Client: The bacterial copper chaperone PCu(A)C presents a site where greasy methionines and isoleucines lie among polar side chains and exposed backbone. How can a nanobody cover the first while satisfying the rest?

The target is: MKRLSFFLIFFSLIASGNANAHIEVSNSWARLIPNGMGALFLEIQNSHSEPDILIKASSPNAKSVMIHKTERKNNITSMQHLMKGINIPANGNISLKPGSYHIMLSGLDKSLELGDKIEVTLEFNKNKSITVQPVLKIKPPIYN

The starting nanobody is: EVQLVESGGGLVQAGGSLRLSCVASGILVESLFMAWYRQPPGNERDWVATIYGGKINYADSVKGRFTVSRDNAKNTLYLQMNSLEPEDTATYYCWDLFVDIWGQGTLVTVSS

Consultant: All structures and binding effects here are computed, not measured. Numbering is sequential along each chain, without an antibody scheme. Initially, the binder's CDR1 loop lies along target residues Ile76 to Met79, CDR2 reaches target Asn35 and Met37, and CDR3 spans target Arg31 and Met104.

Client: What comes of changing leucine 28 to serine, phenylalanine 33 to arginine and leucine 97 to lysine?

Consultant: The predicted effect is negative, with no reliable placement of the binder. The original residues cover target Ile76, Ile33 and Met37, which polar replacements probably suit poorly, though no single mutation can be blamed.

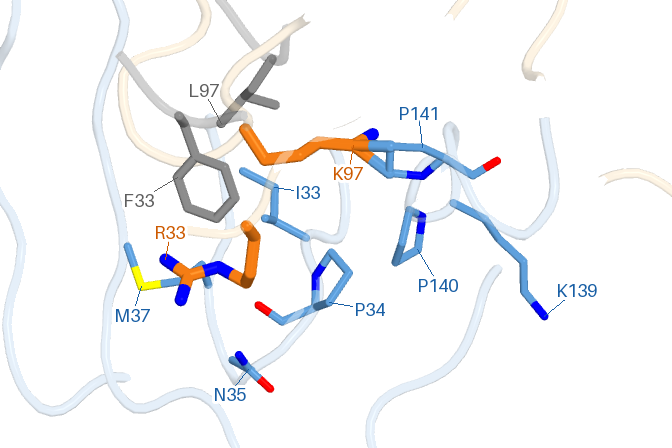
Leucine 97 to lysine and phenylalanine 33 to arginine near target Ile33 and Met37, with old side chains gray, new ones orange and target residues blue. The close-ups each come from a single predicted structure, whose polar contacts are dashed; some don't hold up in repeat predictions, and the text doesn't count them.

Client: And phenylalanine 33 to valine with asparagine 57 to aspartate?

Consultant: The predicted effect is strongly positive, making this candidate the current lead. Binder Val33 keeps target Met37 but releases target Ile33, which binder Trp47 and Thr50 now touch. Binder Asp57 adds a hydrogen bond to target Asn35. The smaller valine may let its neighbours settle closer, but the two contributions are not separated.

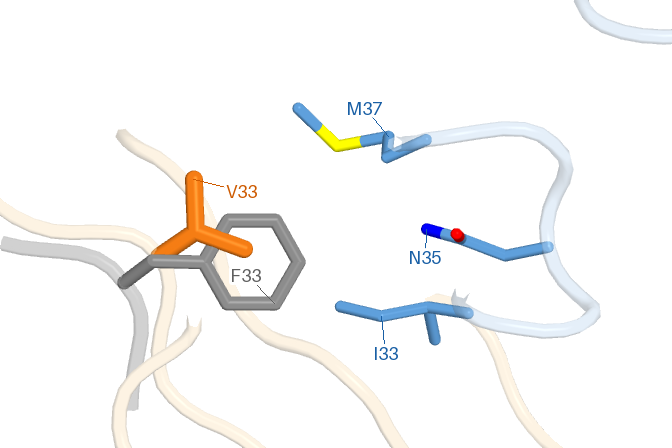
Phenylalanine 33 to valine beside target Ile33, Asn35 and Met37.

Client: What about glycine 26 to serine, threonine 50 to arginine and aspartate 100 to glutamate?

Consultant: Their predicted effect is strongly negative. In the lead, Gly26 hydrogen-bonds through its backbone to target Thr77, Thr50 meets target Ile33 and Asn35, and Asp100 forms a salt bridge with target Arg31. Larger residues might disturb any of these, but the new geometry is uncertain.

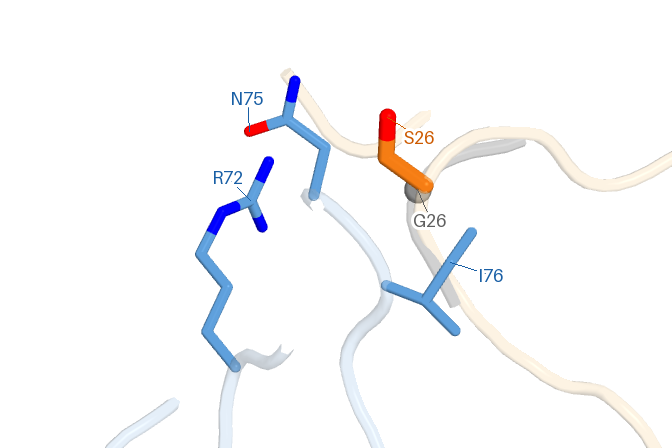
Glycine 26 to serine, overlaid on the earlier pose, near target Arg72, Asn75 and Ile76.

Client: Leucine 28 to histidine and tyrosine 52 to valine?

Consultant: This pair has a strongly negative predicted effect. Binder His28 still touches target Ile76 but loses a backbone hydrogen bond to target Thr77. Binder Tyr52 spans target Met37, Met79 and Met104, whereas valine reaches only Met37, probably because it is too short.

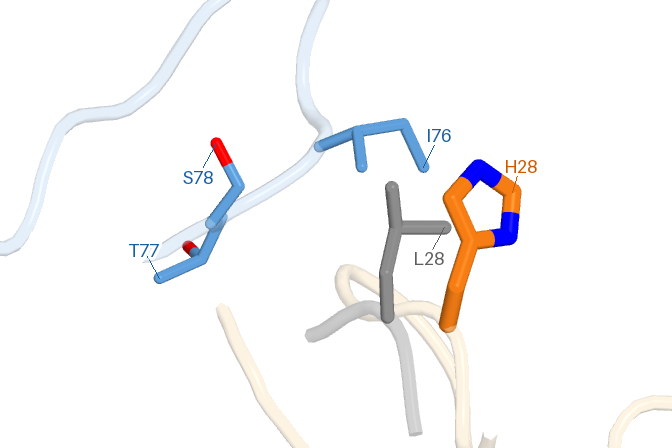
Leucine 28 to histidine beside target Ile76, Thr77 and Ser78.

Client: What does leucine 97 to asparagine do alone?

Consultant: The predicted effect is strongly negative, and no dependable pose emerges. Binder Leu97 nestles against target Arg31, Ile33, Gly38 and Ala39. Asparagine is similar in size but polar, suggesting that this spot needs a hydrocarbon: burying an amide is costly without hydrogen-bond partners.

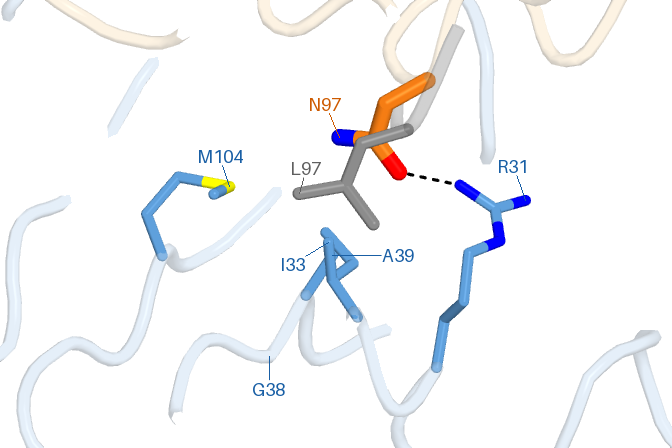
Leucine 97 to asparagine among target Arg31, Ile33, Gly38 and Ala39.

Client: And tyrosine 52 to lysine?

Consultant: Here the predicted effect is negative. Lysine retains target Met37 and Met104 but loses Met79. A flexible, charged chain seems a poorer partner for methionines than a broad aromatic face.

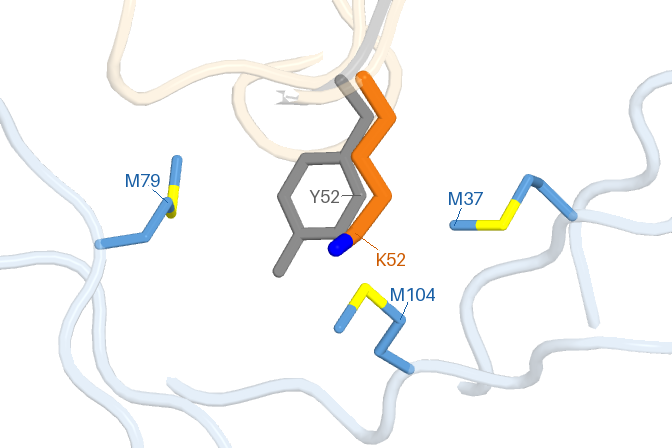
Tyrosine 52 to lysine beside target Met37, Met79 and Met104.

Client: How does valine 33 to isoleucine fare?

Consultant: Its predicted effect is negative. Valine rests against target Met37, while isoleucine only grazes that residue and its neighbours. Binder Leu28 also loses its backbone bond to target Thr77, so the extra carbon may shift how the nanobody sits.

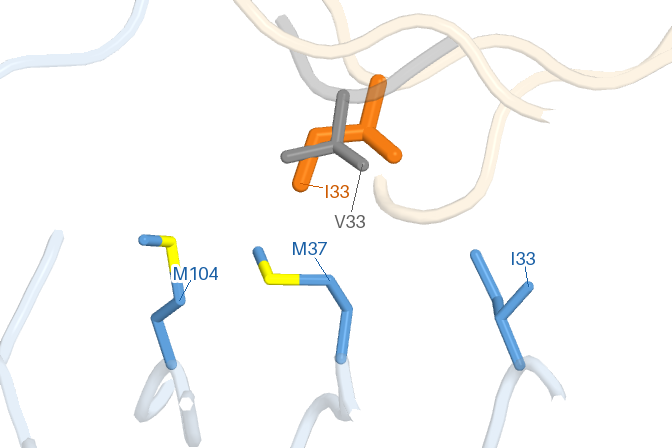
Valine 33 to isoleucine near target Ile33, Met37 and Met104.

Client: Leucine 32 to phenylalanine?

Consultant: The predicted effect is positive, and this becomes the current lead. The ring keeps leucine's contacts with target Ser78 and Met79 and adds target Thr70 and Thr77. Broader coverage of this strand surface plausibly explains the gain.

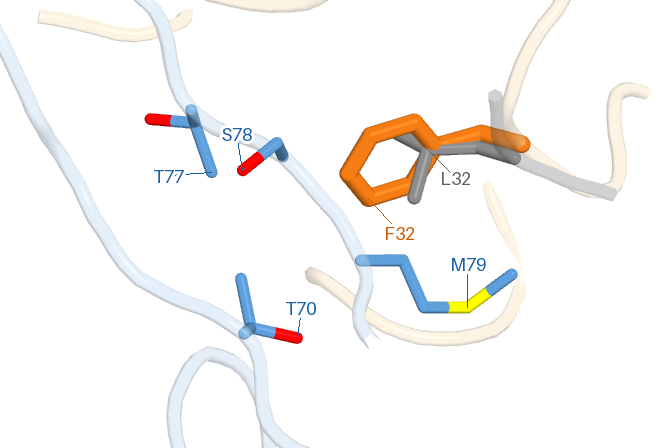
Leucine 32 to phenylalanine beside target Thr70, Thr77, Ser78 and Met79.

Client: What about threonine 50 to serine with phenylalanine 98 to leucine?

Consultant: Together they have a negative predicted effect. Binder Ser50 hydrogen-bonds to target Asn35 but gives up threonine's packing there and against target Ile33. Binder Leu98 loses target Ala39, and binder residues 32, 33 and 52 also shed contacts. Trimming both side chains may loosen the fit.

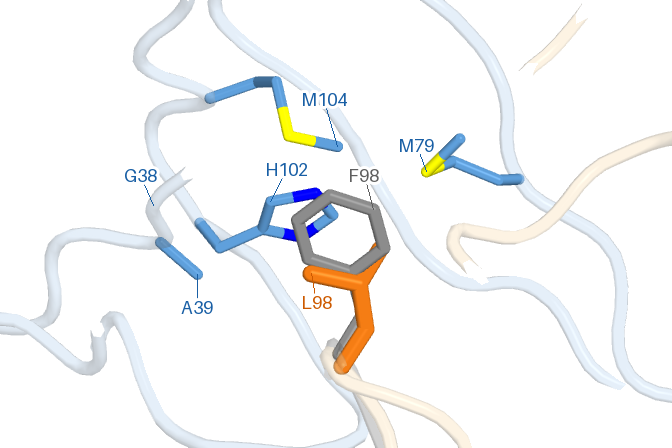
Phenylalanine 98 to leucine near target Ala39, Met79, His102 and Met104.

Client: Glycine 26 to tyrosine, valine 33 to leucine and threonine 50 to glycine?

Consultant: The predicted effect is strongly negative, leaving the binder's position unresolved. Added bulk near target Thr77 or Met37 could be responsible, as could removing the threonine that covers target Ile33 and Asn35.

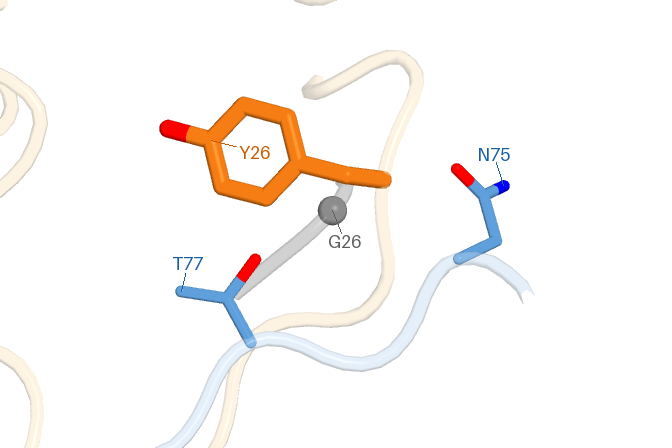
Glycine 26 to tyrosine near target Asn75 and Thr77.

Client: And valine 33 to phenylalanine with aspartate 57 to tyrosine?

Consultant: A strongly negative effect is predicted. Binder Tyr57 touches target Asn35 without aspartate's hydrogen bond. Binder Phe33 regains target Ile33 as binder Trp47 loses it, and binder Phe32 leaves target Thr70 and Met79. The new rings may hold their neighbours away.

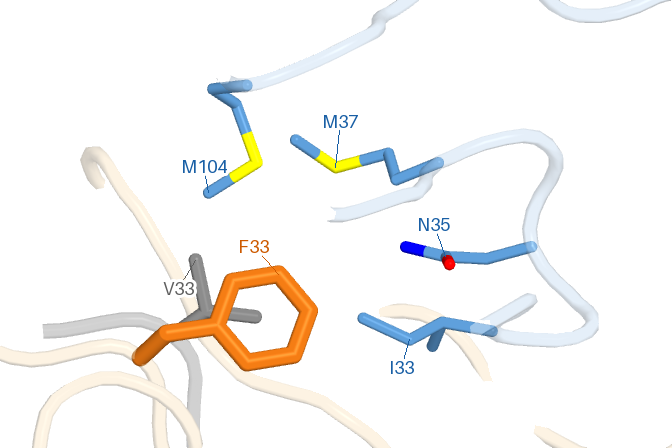
Valine 33 to phenylalanine near target Ile33, Asn35 and Met37.

Client: Tyrosine 52 to isoleucine, leucine 97 to lysine and aspartate 100 to serine?

Consultant: For this candidate the predicted effect is strongly negative, with no trustworthy structure to inspect. It removes the ring covering the target's methionines and the salt bridge to target Arg31. Lysine might also be repelled by that arginine.

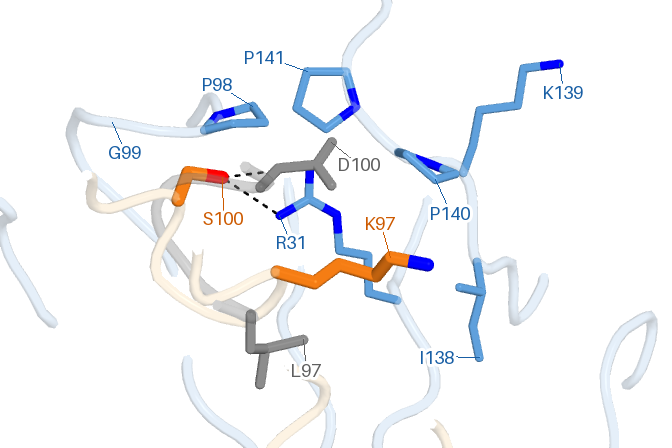
Leucine 97 to lysine and aspartate 100 to serine near target Arg31, Pro98 and Gly99.

Client: What of leucine 28 to arginine, serine 31 to glutamate and aspartate 100 to glycine?

Consultant: The predicted effect is positive, so all three join the current lead. The contacts explain this poorly: packing against target Ile76 and the salt bridge to target Arg31 disappear, and the new residues only brush the target. However, binder Leu97 gains target Met37, and binder Phe98 gains a backbone hydrogen bond to target Arg31. Glycine may let CDR3 adjust, but its role is not isolated.

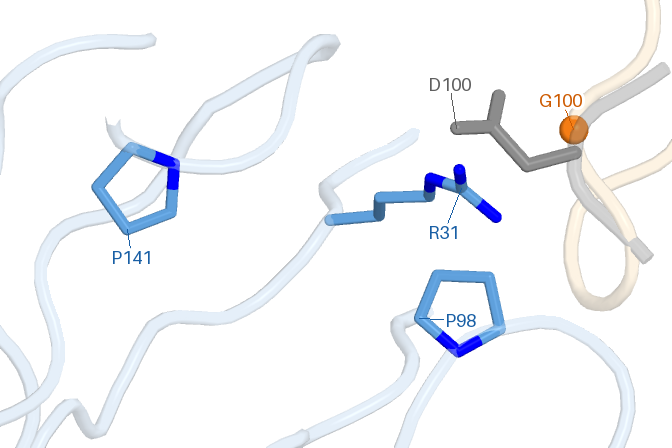
Aspartate 100 to glycine near target Arg31, Pro98 and Pro141.

Client: Valine 33 to phenylalanine with aspartate 57 to glycine?

Consultant: That has a strongly negative predicted effect. Binder Gly57 loses hold of target Asn35. Although binder Phe33 presses against target Ile33 and Met37, binder Thr50 and Leu97 lose contacts. Crowding, the missing hydrogen bond or both could matter.

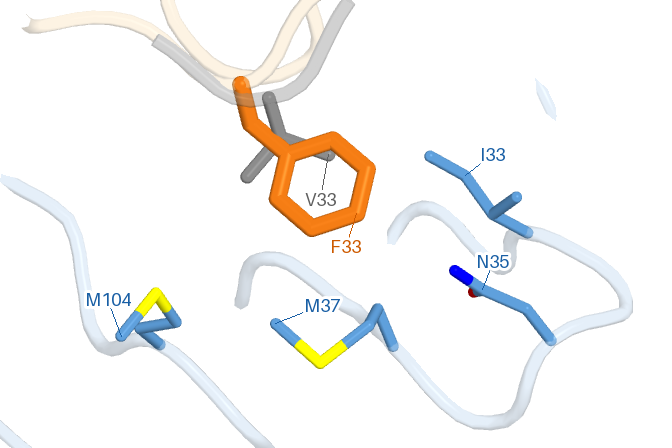
Valine 33 to phenylalanine beside target Ile33, Met37 and Met104.

Client: And phenylalanine 98 to leucine by itself?

Consultant: The predicted effect is about neutral, and the lead keeps phenylalanine. Leucine retains target Met79, His102 and Met104 but loses target Ala39 and the backbone bond to target Gly99. New CDR1 contacts may compensate. This casts suspicion on binder Ser50 in the earlier pairing, although the lead has since changed.

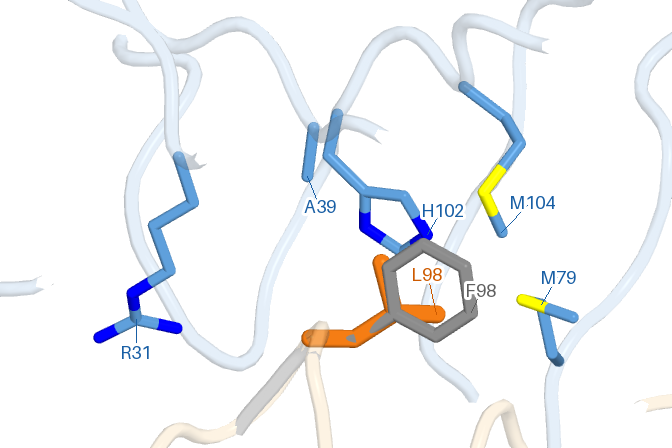
Phenylalanine 98 to leucine among target Ala39, Met79, His102 and Met104.

Client: Phenylalanine 32 to histidine with leucine 97 to lysine?

Consultant: The predicted effect is strongly negative, and the binder cannot be placed with confidence. A more polar ring replaces the one against target Thr77 and Ser78, and a charge replaces the leucine beside target Arg31 and Ile33. Every polar replacement of binder Leu97 fares badly, though lysine never appears alone.

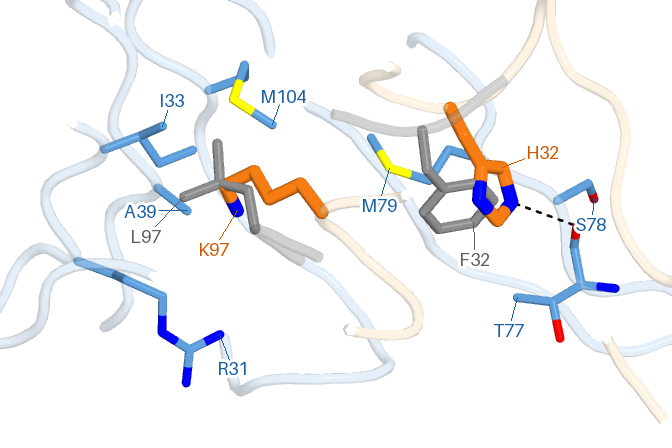
Leucine 97 to lysine and phenylalanine 32 to histidine near target Arg31, Ile33, Thr77 and Ser78.

Client: Which design is best overall?

Consultant: The current lead, carrying Arg28, Glu31, Phe32, Val33, Asp57 and Gly100. Relative to the start, the predicted effect is strongly positive, and the interface is modelled with confidence.

Its sequence is: EVQLVESGGGLVQAGGSLRLSCVASGIRVEEFVMAWYRQPPGNERDWVATIYGGKIDYADSVKGRFTVSRDNAKNTLYLQMNSLEPEDTATYYCWDLFVGIWGQGTLVTVSS

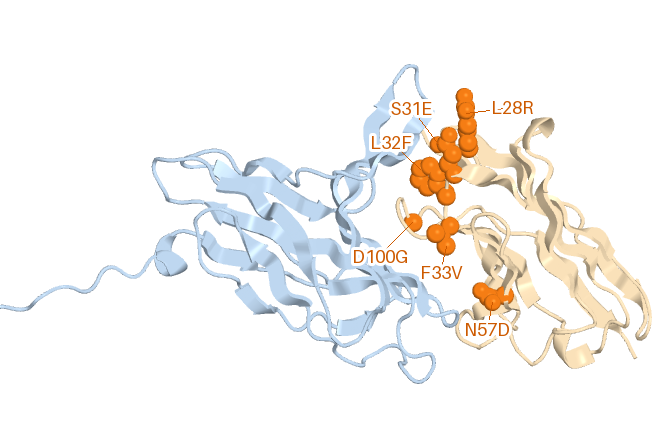
The final complex, with the target pale blue, the binder pale orange and side chains that differ from the start as orange spheres.

Client: So what does this target want from a binder?

Consultant: The predictions favor a hydrophobic CDR3, with leucine at 97 against target Arg31 and Ile33, and phenylalanine or leucine at 98 against target Met79, His102 and Met104. They favor aromatic rings at binder 32, along target Thr77 and Ser78, and at binder 52, over the methionines. Around these, the preferred binder has a compact Val33, with Thr50 and Asp57 meeting target Asn35 and the Gly26 backbone pairing with target Thr77. The salt bridge to target Arg31 appears dispensable, at least alongside other mutations. In the binder, the predictions argue against polar residues at 97, anything larger than valine at 33, and losing the ring at 52.